A binder for this site has to cover an uneven surface, where exposed leucine, isoleucine and phenylalanine side chains alternate with glutamines and charged groups across strands, loops and helices. The difficulty is to bury the greasy patches without leaving their polar neighbours short of hydrogen bonds. The target is the RCK C-terminal domain of BPP1579, an uncharacterized transporter from Bordetella parapertussis.

Target sequence: VPDARALNIPLDQAEILVTNKEVTGRPLKTFRGSELAGQIQLQRVERSGVPLPIGLETTLQKRDVLFVTGLQPAVSKAGEIFGV

Starting 68-residue minibinder: HFFRRFFRLSARFGPEERRSFRRLRSVLERAVREGVDINDPRQARRYKRRVMGPNIDFDIFSDPADAQ

Predicted structure:
Amino acid sequence: VPDARALNIPLDQAEILVTNKEVTGRPLKTFRGSELAGQIQLQRVERSGVPLPIGLETTLQKRDVLFVTGLQPAVSKAGEIFGV
Amino acid sequence: HFFRRFFRLSARFGPEERRSFRRLRSVLERAVREGVDINDPRQARRYKRRVMGPNIDFDIFSDPADAQ
């Protein structure tokens, strides 16, 4: 069977507005090792329209915007976790 | 409830983000060709760790102990 280079991997990129208060105030390092780690990548965080330096001790606040790339179902799940 | 993700997909994803997207896609395509089930989070994480190694440090969701 020929190798089908038409493999459809459903990737997505999204801006997720942080609205879930349960994730605010926690350092980003507390999300390490999540199930999503192999399926998404956090590209950037913006606060008030300005890029926020990303570090392990950075805390999310409501209305921060997460720029995420990854598998479509995993990106959707990230939206449910951070922006529900 | 939160469907603004789809309505807020923005041209603000620039060249660096597009490059990162293409690299992730390439890694996942390779994983599929090697028989890895990328829809299984554990298999995807293990494979990403194996092939990305030192580059994993820009992905804060990844556990540094997973990098080799």

All structures and binding outcomes here are predicted rather than measured. Mutations are always in the binder, and each mutant is compared with the parent, meaning the best design so far. The starting design has no reliable placement on the target.

The first mutant combines the loop mutations F2P, L9G and S62A with K48V in helix 2, none at a position with assignable contacts. The set is predicted to be neutral and is not kept. The binder still cannot be placed with confidence.

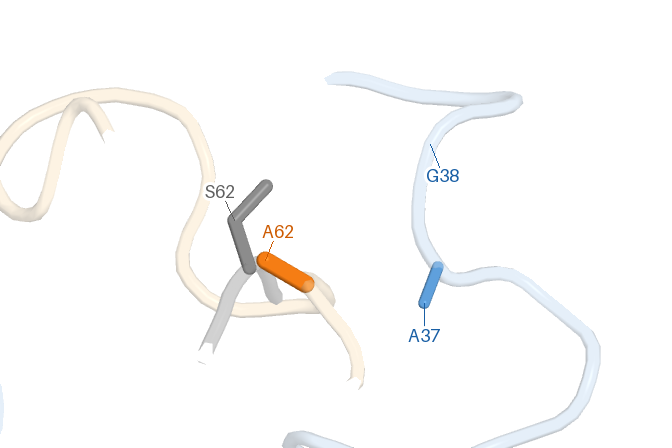
S62A near target Ala37 and Gly38, with the old side chain gray, the new one orange and target residues blue. In every panel, a dashed line is a polar contact in that particular model; the text goes by what most predictions agree on, which may be fewer bonds.

R45F replaces a helix 2 arginine, also without a defined partner, with an aromatic ring. Predicted binding is unchanged, and the parent stays. There is still no dependable complex to interpret.

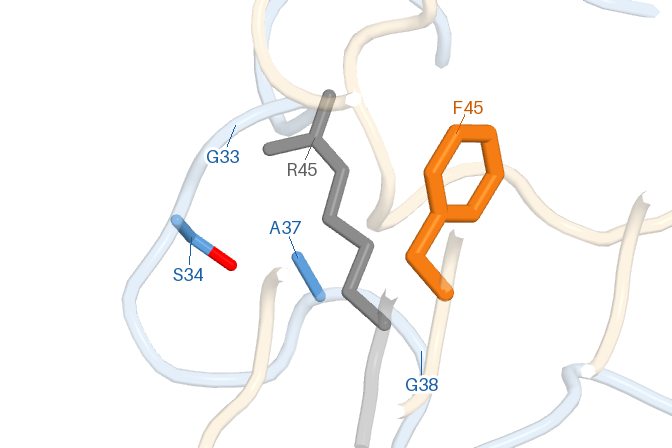
R45F with target Gly33, Ser34, Ala37 and Gly38.

G14T puts a branched side chain on a loop glycine whose contacts are likewise unknown. It is predicted to improve binding, and this mutant becomes the parent. The binder now has a defined position, with Thr14 just grazing target Arg44. So light a contact hardly explains the gain; more likely, threonine restricts a flexible backbone just ahead of helix 1.

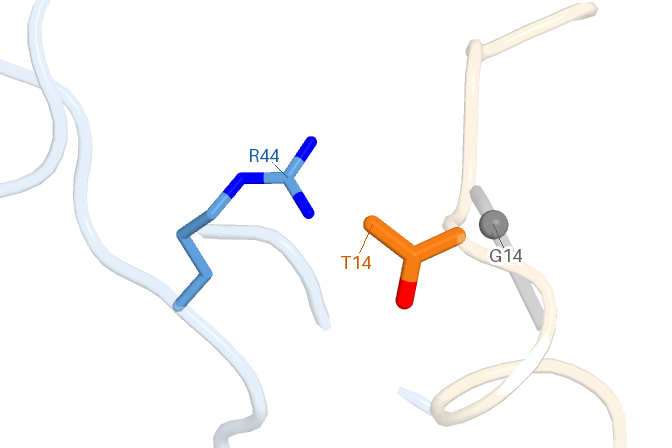
G14T beside target Arg44.

F6K, F13V, R25S and F61L come together. In the binder's loops, Phe6 brushes target Ser76, Phe13 lies against target Gln13, Ala14 and Phe67, and Phe61 nestles among target Phe31, Ile40, Leu42 and Phe82. Arg25 in helix 1 rests on target Leu11. The mutant is predicted to bind more weakly and is dropped. Its placement becomes uncertain, plausibly because so much aromatic surface is gone, though no single mutation can be blamed.

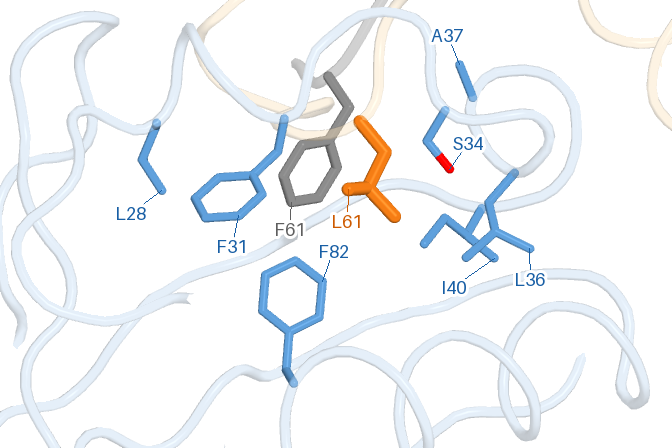
F61L with target residues including Phe31, Leu36, Ile40 and Phe82.

F7N, D40H, F58L and I60K all fall in loops. Binder Phe7 skims target Ala14 and Glu15, Asp40 skims target Gln39, and Ile60 just reaches target Leu42, while Phe58 has no consistent partner. The combination is predicted to be deleterious and is discarded. No reliable complex remains. A lysine charge beside a leucine could be costly, but that mutation is not tested alone.

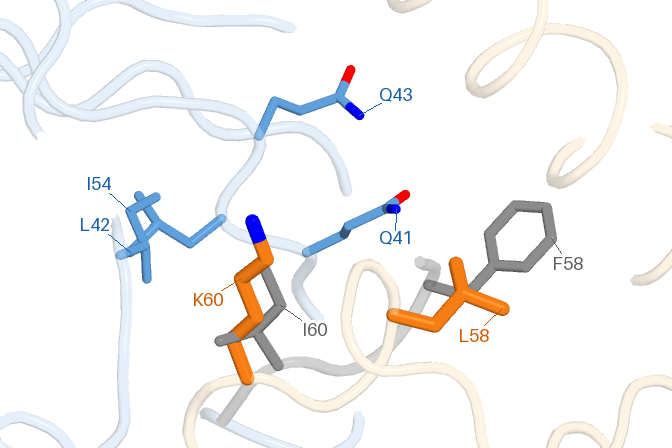
I60K and F58L with target Gln41, Leu42, Gln43 and Ile54.

The next mutant carries A11N, T14A, E29M and R45M. Binder loop residues Ala11 and Thr14 meet target Glu15 and, lightly, Arg44; Glu29 in helix 1 lies on target Ile9, and Arg45 in helix 2 on target Ala37. These mutations are predicted to impair binding and are not kept. The defined docking disappears, which would fit a need for threonine at position 14, although the other three may contribute.

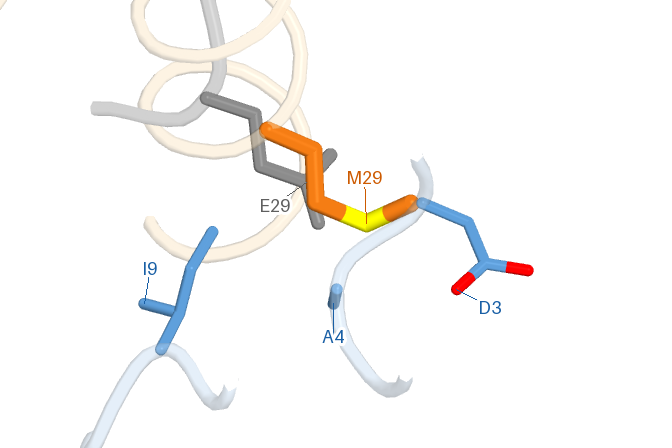
E29M with target Asp3, Ala4 and Ile9.

A11S, N39D, D57A and S62G alter four loop positions. Binder Ala11 contacts target Glu15, Asn39 makes a backbone hydrogen bond to target Gln39, and the other two have no steady partners. The result is predicted to be neutral, so the parent stands. In a shifted pose, Ser11 loses contact, Asp39 keeps the backbone bond, Ala57 adds one to target Arg32, and Gly62 grazes target Leu42. A bond made by the main chain can survive a change of side chain, as position 39 illustrates.

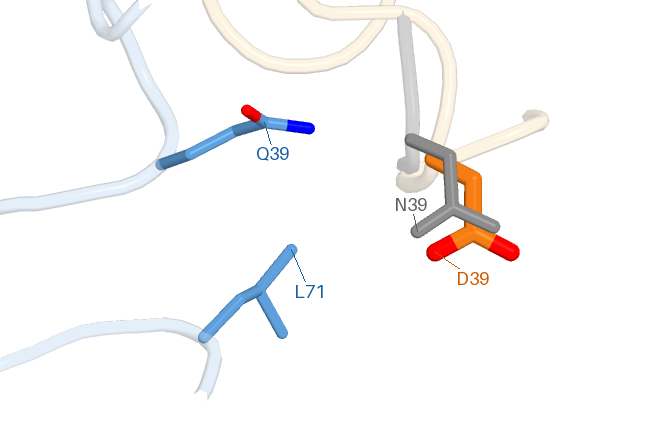
N39D with target Gln39 and Leu71.

D40P changes the loop aspartate just before helix 2, which has only a glancing contact with target Gln39. It is predicted to impair binding and is rejected. The binder no longer docks reliably. The cause may be conformational, since aspartate can cap the start of a helix, whereas proline cannot and also constrains the backbone.

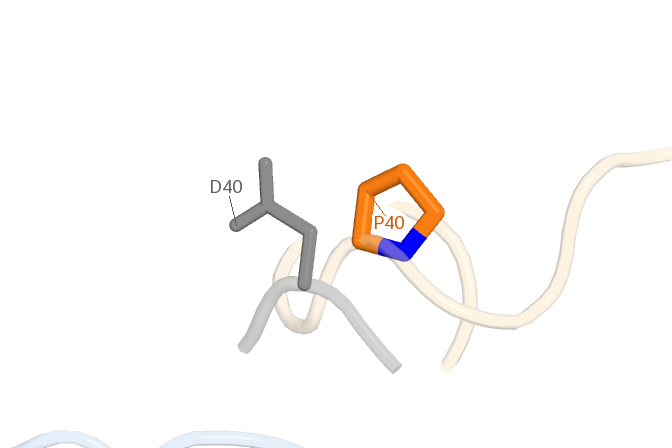
D40P, with no target residue near enough to be drawn.

L28I swaps a helix 1 leucine, resting against target Leu71, for its isomer. This mutant is predicted to bind more weakly and is set aside. It has no dependable pose. Branching closer to the backbone may spoil the fit or make the helix less favorable, even though the side chain is just as greasy.

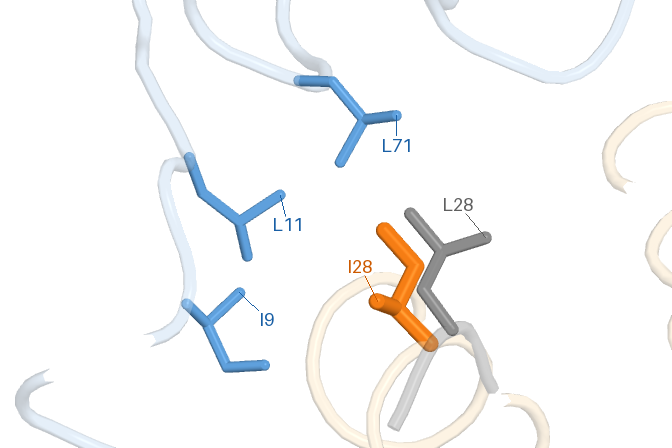
L28I with target Ile9, Leu11 and Leu71.

A44M lengthens a helix 2 residue that sits on target Gly38. The mutation is predicted to be neutral and is not carried forward. Met44 only brushes that glycine, and the binder shifts, gaining a salt bridge from its Arg4 to target Asp12 but losing packing on target Leu71 and Leu42. Gains and losses may cancel.

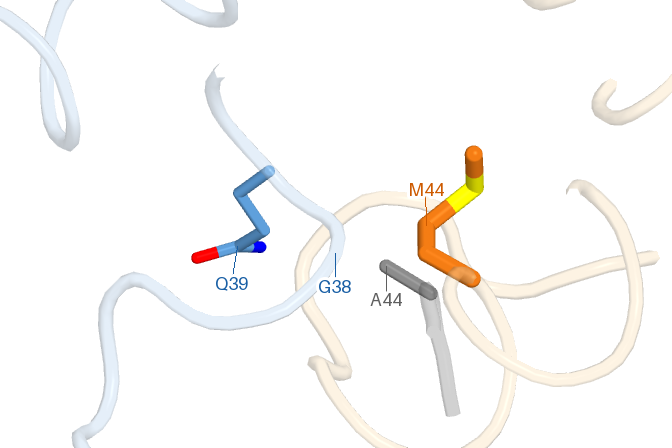
A44M with target Gly38 and Gln39.

S62F puts a ring on a loop position with no lasting target contact. Predicted binding stays about level, and the parent is retained. Phe62 merely skims target Arg32 and Ala37, probably burying little surface. Binder Arg4 and Phe6 gain packing, while binder Phe61 parts from target Leu42.

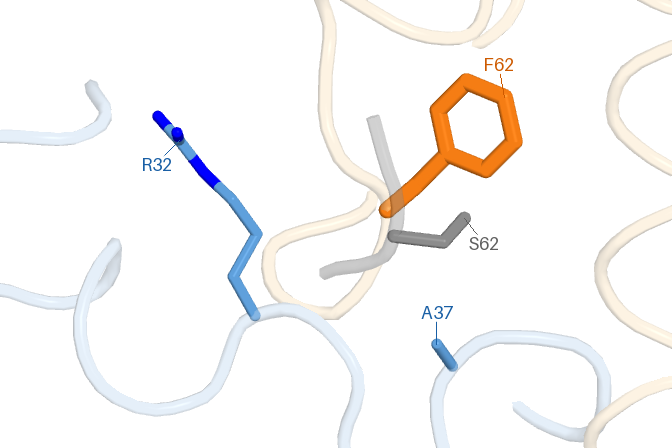
S62F with target Arg32 and Ala37.

D57R reverses the charge of another loop residue lacking a steady partner. It is predicted to be neutral and is not adopted. Arg57 lies along target Gln41 and Gln43, but the binder moves, and its Leu24, Leu28 and Ile38 give up contacts as its Phe3 gains others. This looks like an exchange of comparable interactions.

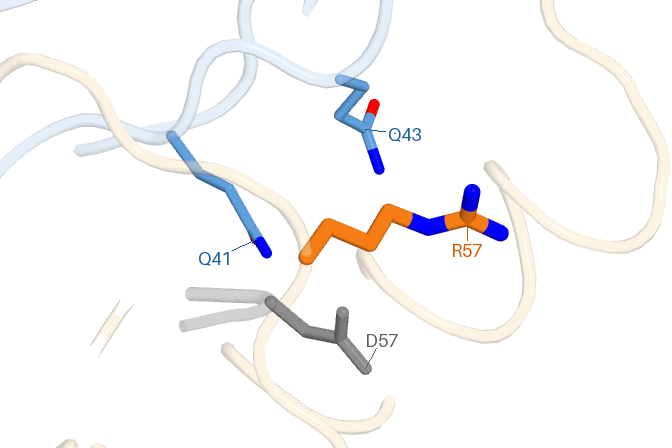
D57R with target Gln41 and Gln43.

L9G, K48V, F61P and S62G are made together. Binder Leu9 touches target Glu15, Lys48 touches target Gly38, Phe61 occupies the hydrophobic patch around target Phe31, and Ser62 is unengaged. Predicted binding is about the same, leaving the parent in place. The pose shifts: Pro61 keeps only target Leu42, Val48 disengages, the glycines make faint contacts, and binder Arg4 pairs with target Asp12. Apparently Phe61 is dispensable when the binder can settle differently.

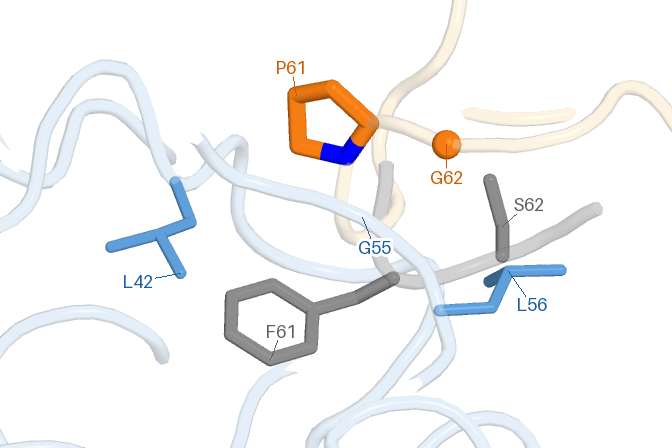
F61P and S62G with target Leu42, Gly55 and Leu56, the old binder laid onto the new pose.

F13L removes the loop ring that covers target Gln13, Ala14 and Phe67. It is predicted to be beneficial and gives a new parent. Leu13 retains only target Gln13, and helix 1 loses some packing, while binder Lys48 gains a hydrogen bond to the backbone of target Ala37. These contacts do not clearly explain the improvement.

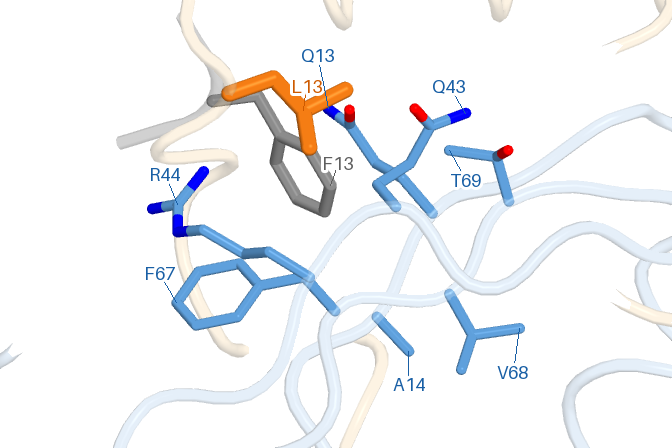
F13L with target residues including Gln13, Ala14 and Phe67.

L13F restores that ring alongside S20N, R45F and D57A. In the parent, Leu13 contacts target Gln13, Ser20 in helix 1 hydrogen-bonds to target Gln41, Arg45 rests on target Ala37, and Asp57 grazes target Arg32. The mutant is predicted to bind more tightly, and all four mutations are carried forward. In a shifted pose, Phe13 regains its former partners, Asn20 hydrogen-bonds to target Gln41 and Gln43 and packs against the latter, Phe45 covers target Gly38, and Ala57 meets target Ile54. Both polar pairing and added nonpolar contact could help, but this mutant cannot separate them.

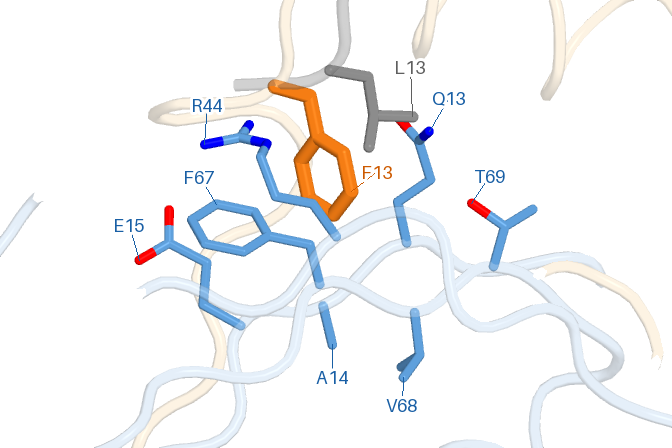
L13F with target residues including Gln13, Ala14, Glu15 and Phe67.

N20S reverts only the asparagine that engages target Gln41 and Gln43. It is predicted to be deleterious, so Asn20 stays. Serine still hydrogen-bonds to both glutamines but no longer packs against target Gln43, and binder Leu24, Leu28 and Ala57 lose contacts despite gains near the N-terminus. The longer amide therefore seems to contribute fit and spacing beyond the hydrogen bonds themselves.

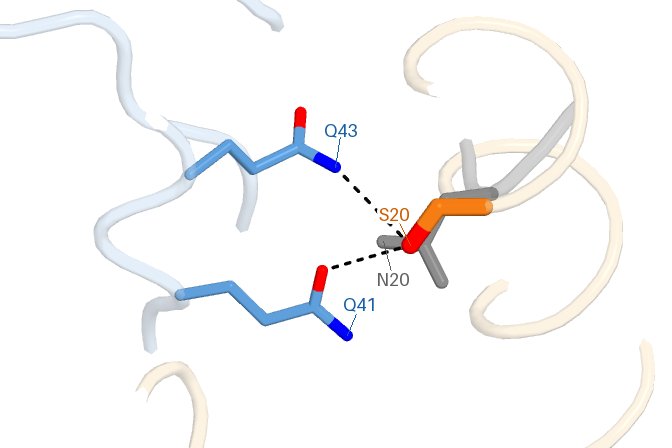
N20S with target Gln41 and Gln43.

L24T puts a smaller, polar residue in place of a helix 1 leucine lying on target Leu11. The mutation is predicted to be neutral, and leucine is kept. Thr24 still reaches target Leu11 and adds a hydrogen bond to target Gln41, while binder Phe21, Arg25 and Leu28 lose contacts and others form. The new interactions may simply offset the lost packing.

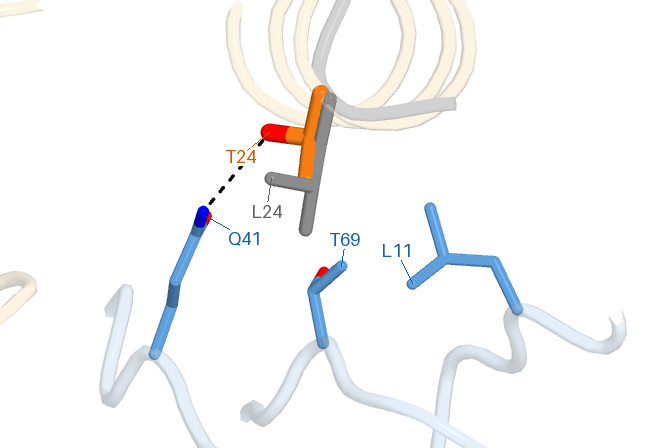
L24T with target Leu11, Gln41 and Thr69.

The best design overall carries G14T, S20N, R45F and D57A. It is predicted to bind far more tightly than the start, with moderate confidence in the modelled interface.

Final sequence: HFFRRFFRLSARFTPEERRNFRRLRSVLERAVREGVDINDPRQAFRYKRRVMGPNIAFDIFSDPADAQ

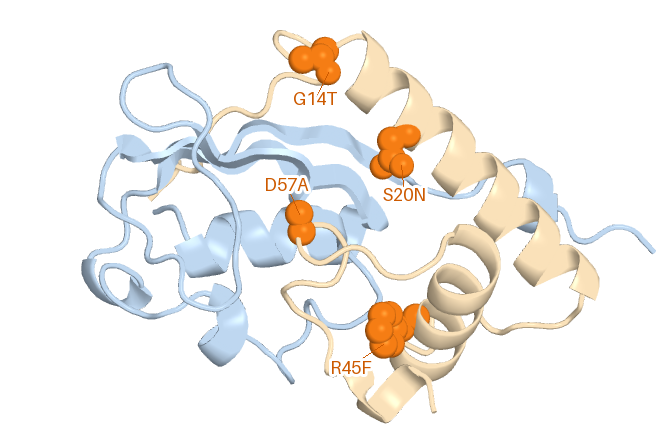
The final complex, with the target pale blue, the binder pale orange and side chains that differ from the start as orange spheres.

The predictions favor a binder that lays a nonpolar helix face (Phe21, Leu24 and Leu28) across target Ile9 and Leu11, and a hydrophobic loop (Ala57, Ile60 and Phe61) over target Phe31, Leu42, Ile54 and Phe82. In the modelled complex, binder Phe13 covers target Phe67 and Phe45 covers target Gly38, although neither ring is shown to help on its own. For the polar groups, binder Arg12 forms salt bridges with target Glu15 and Glu46, and binder Glu17 with target Arg44; neither position is tested by mutation.

The best-supported predicted preferences are threonine over glycine at binder position 14 and asparagine over serine at 20, facing the target's pair of glutamines. Position 13 accepts leucine and position 24 threonine in the backgrounds tried. The predictions argue against isoleucine at 28, proline at 40 and, less specifically, replacing several hydrophobic loop residues in the combinations that cost the binder its pose. They also advise against judging a mutation by one new contact, since a local gain on this surface often comes with a loss elsewhere.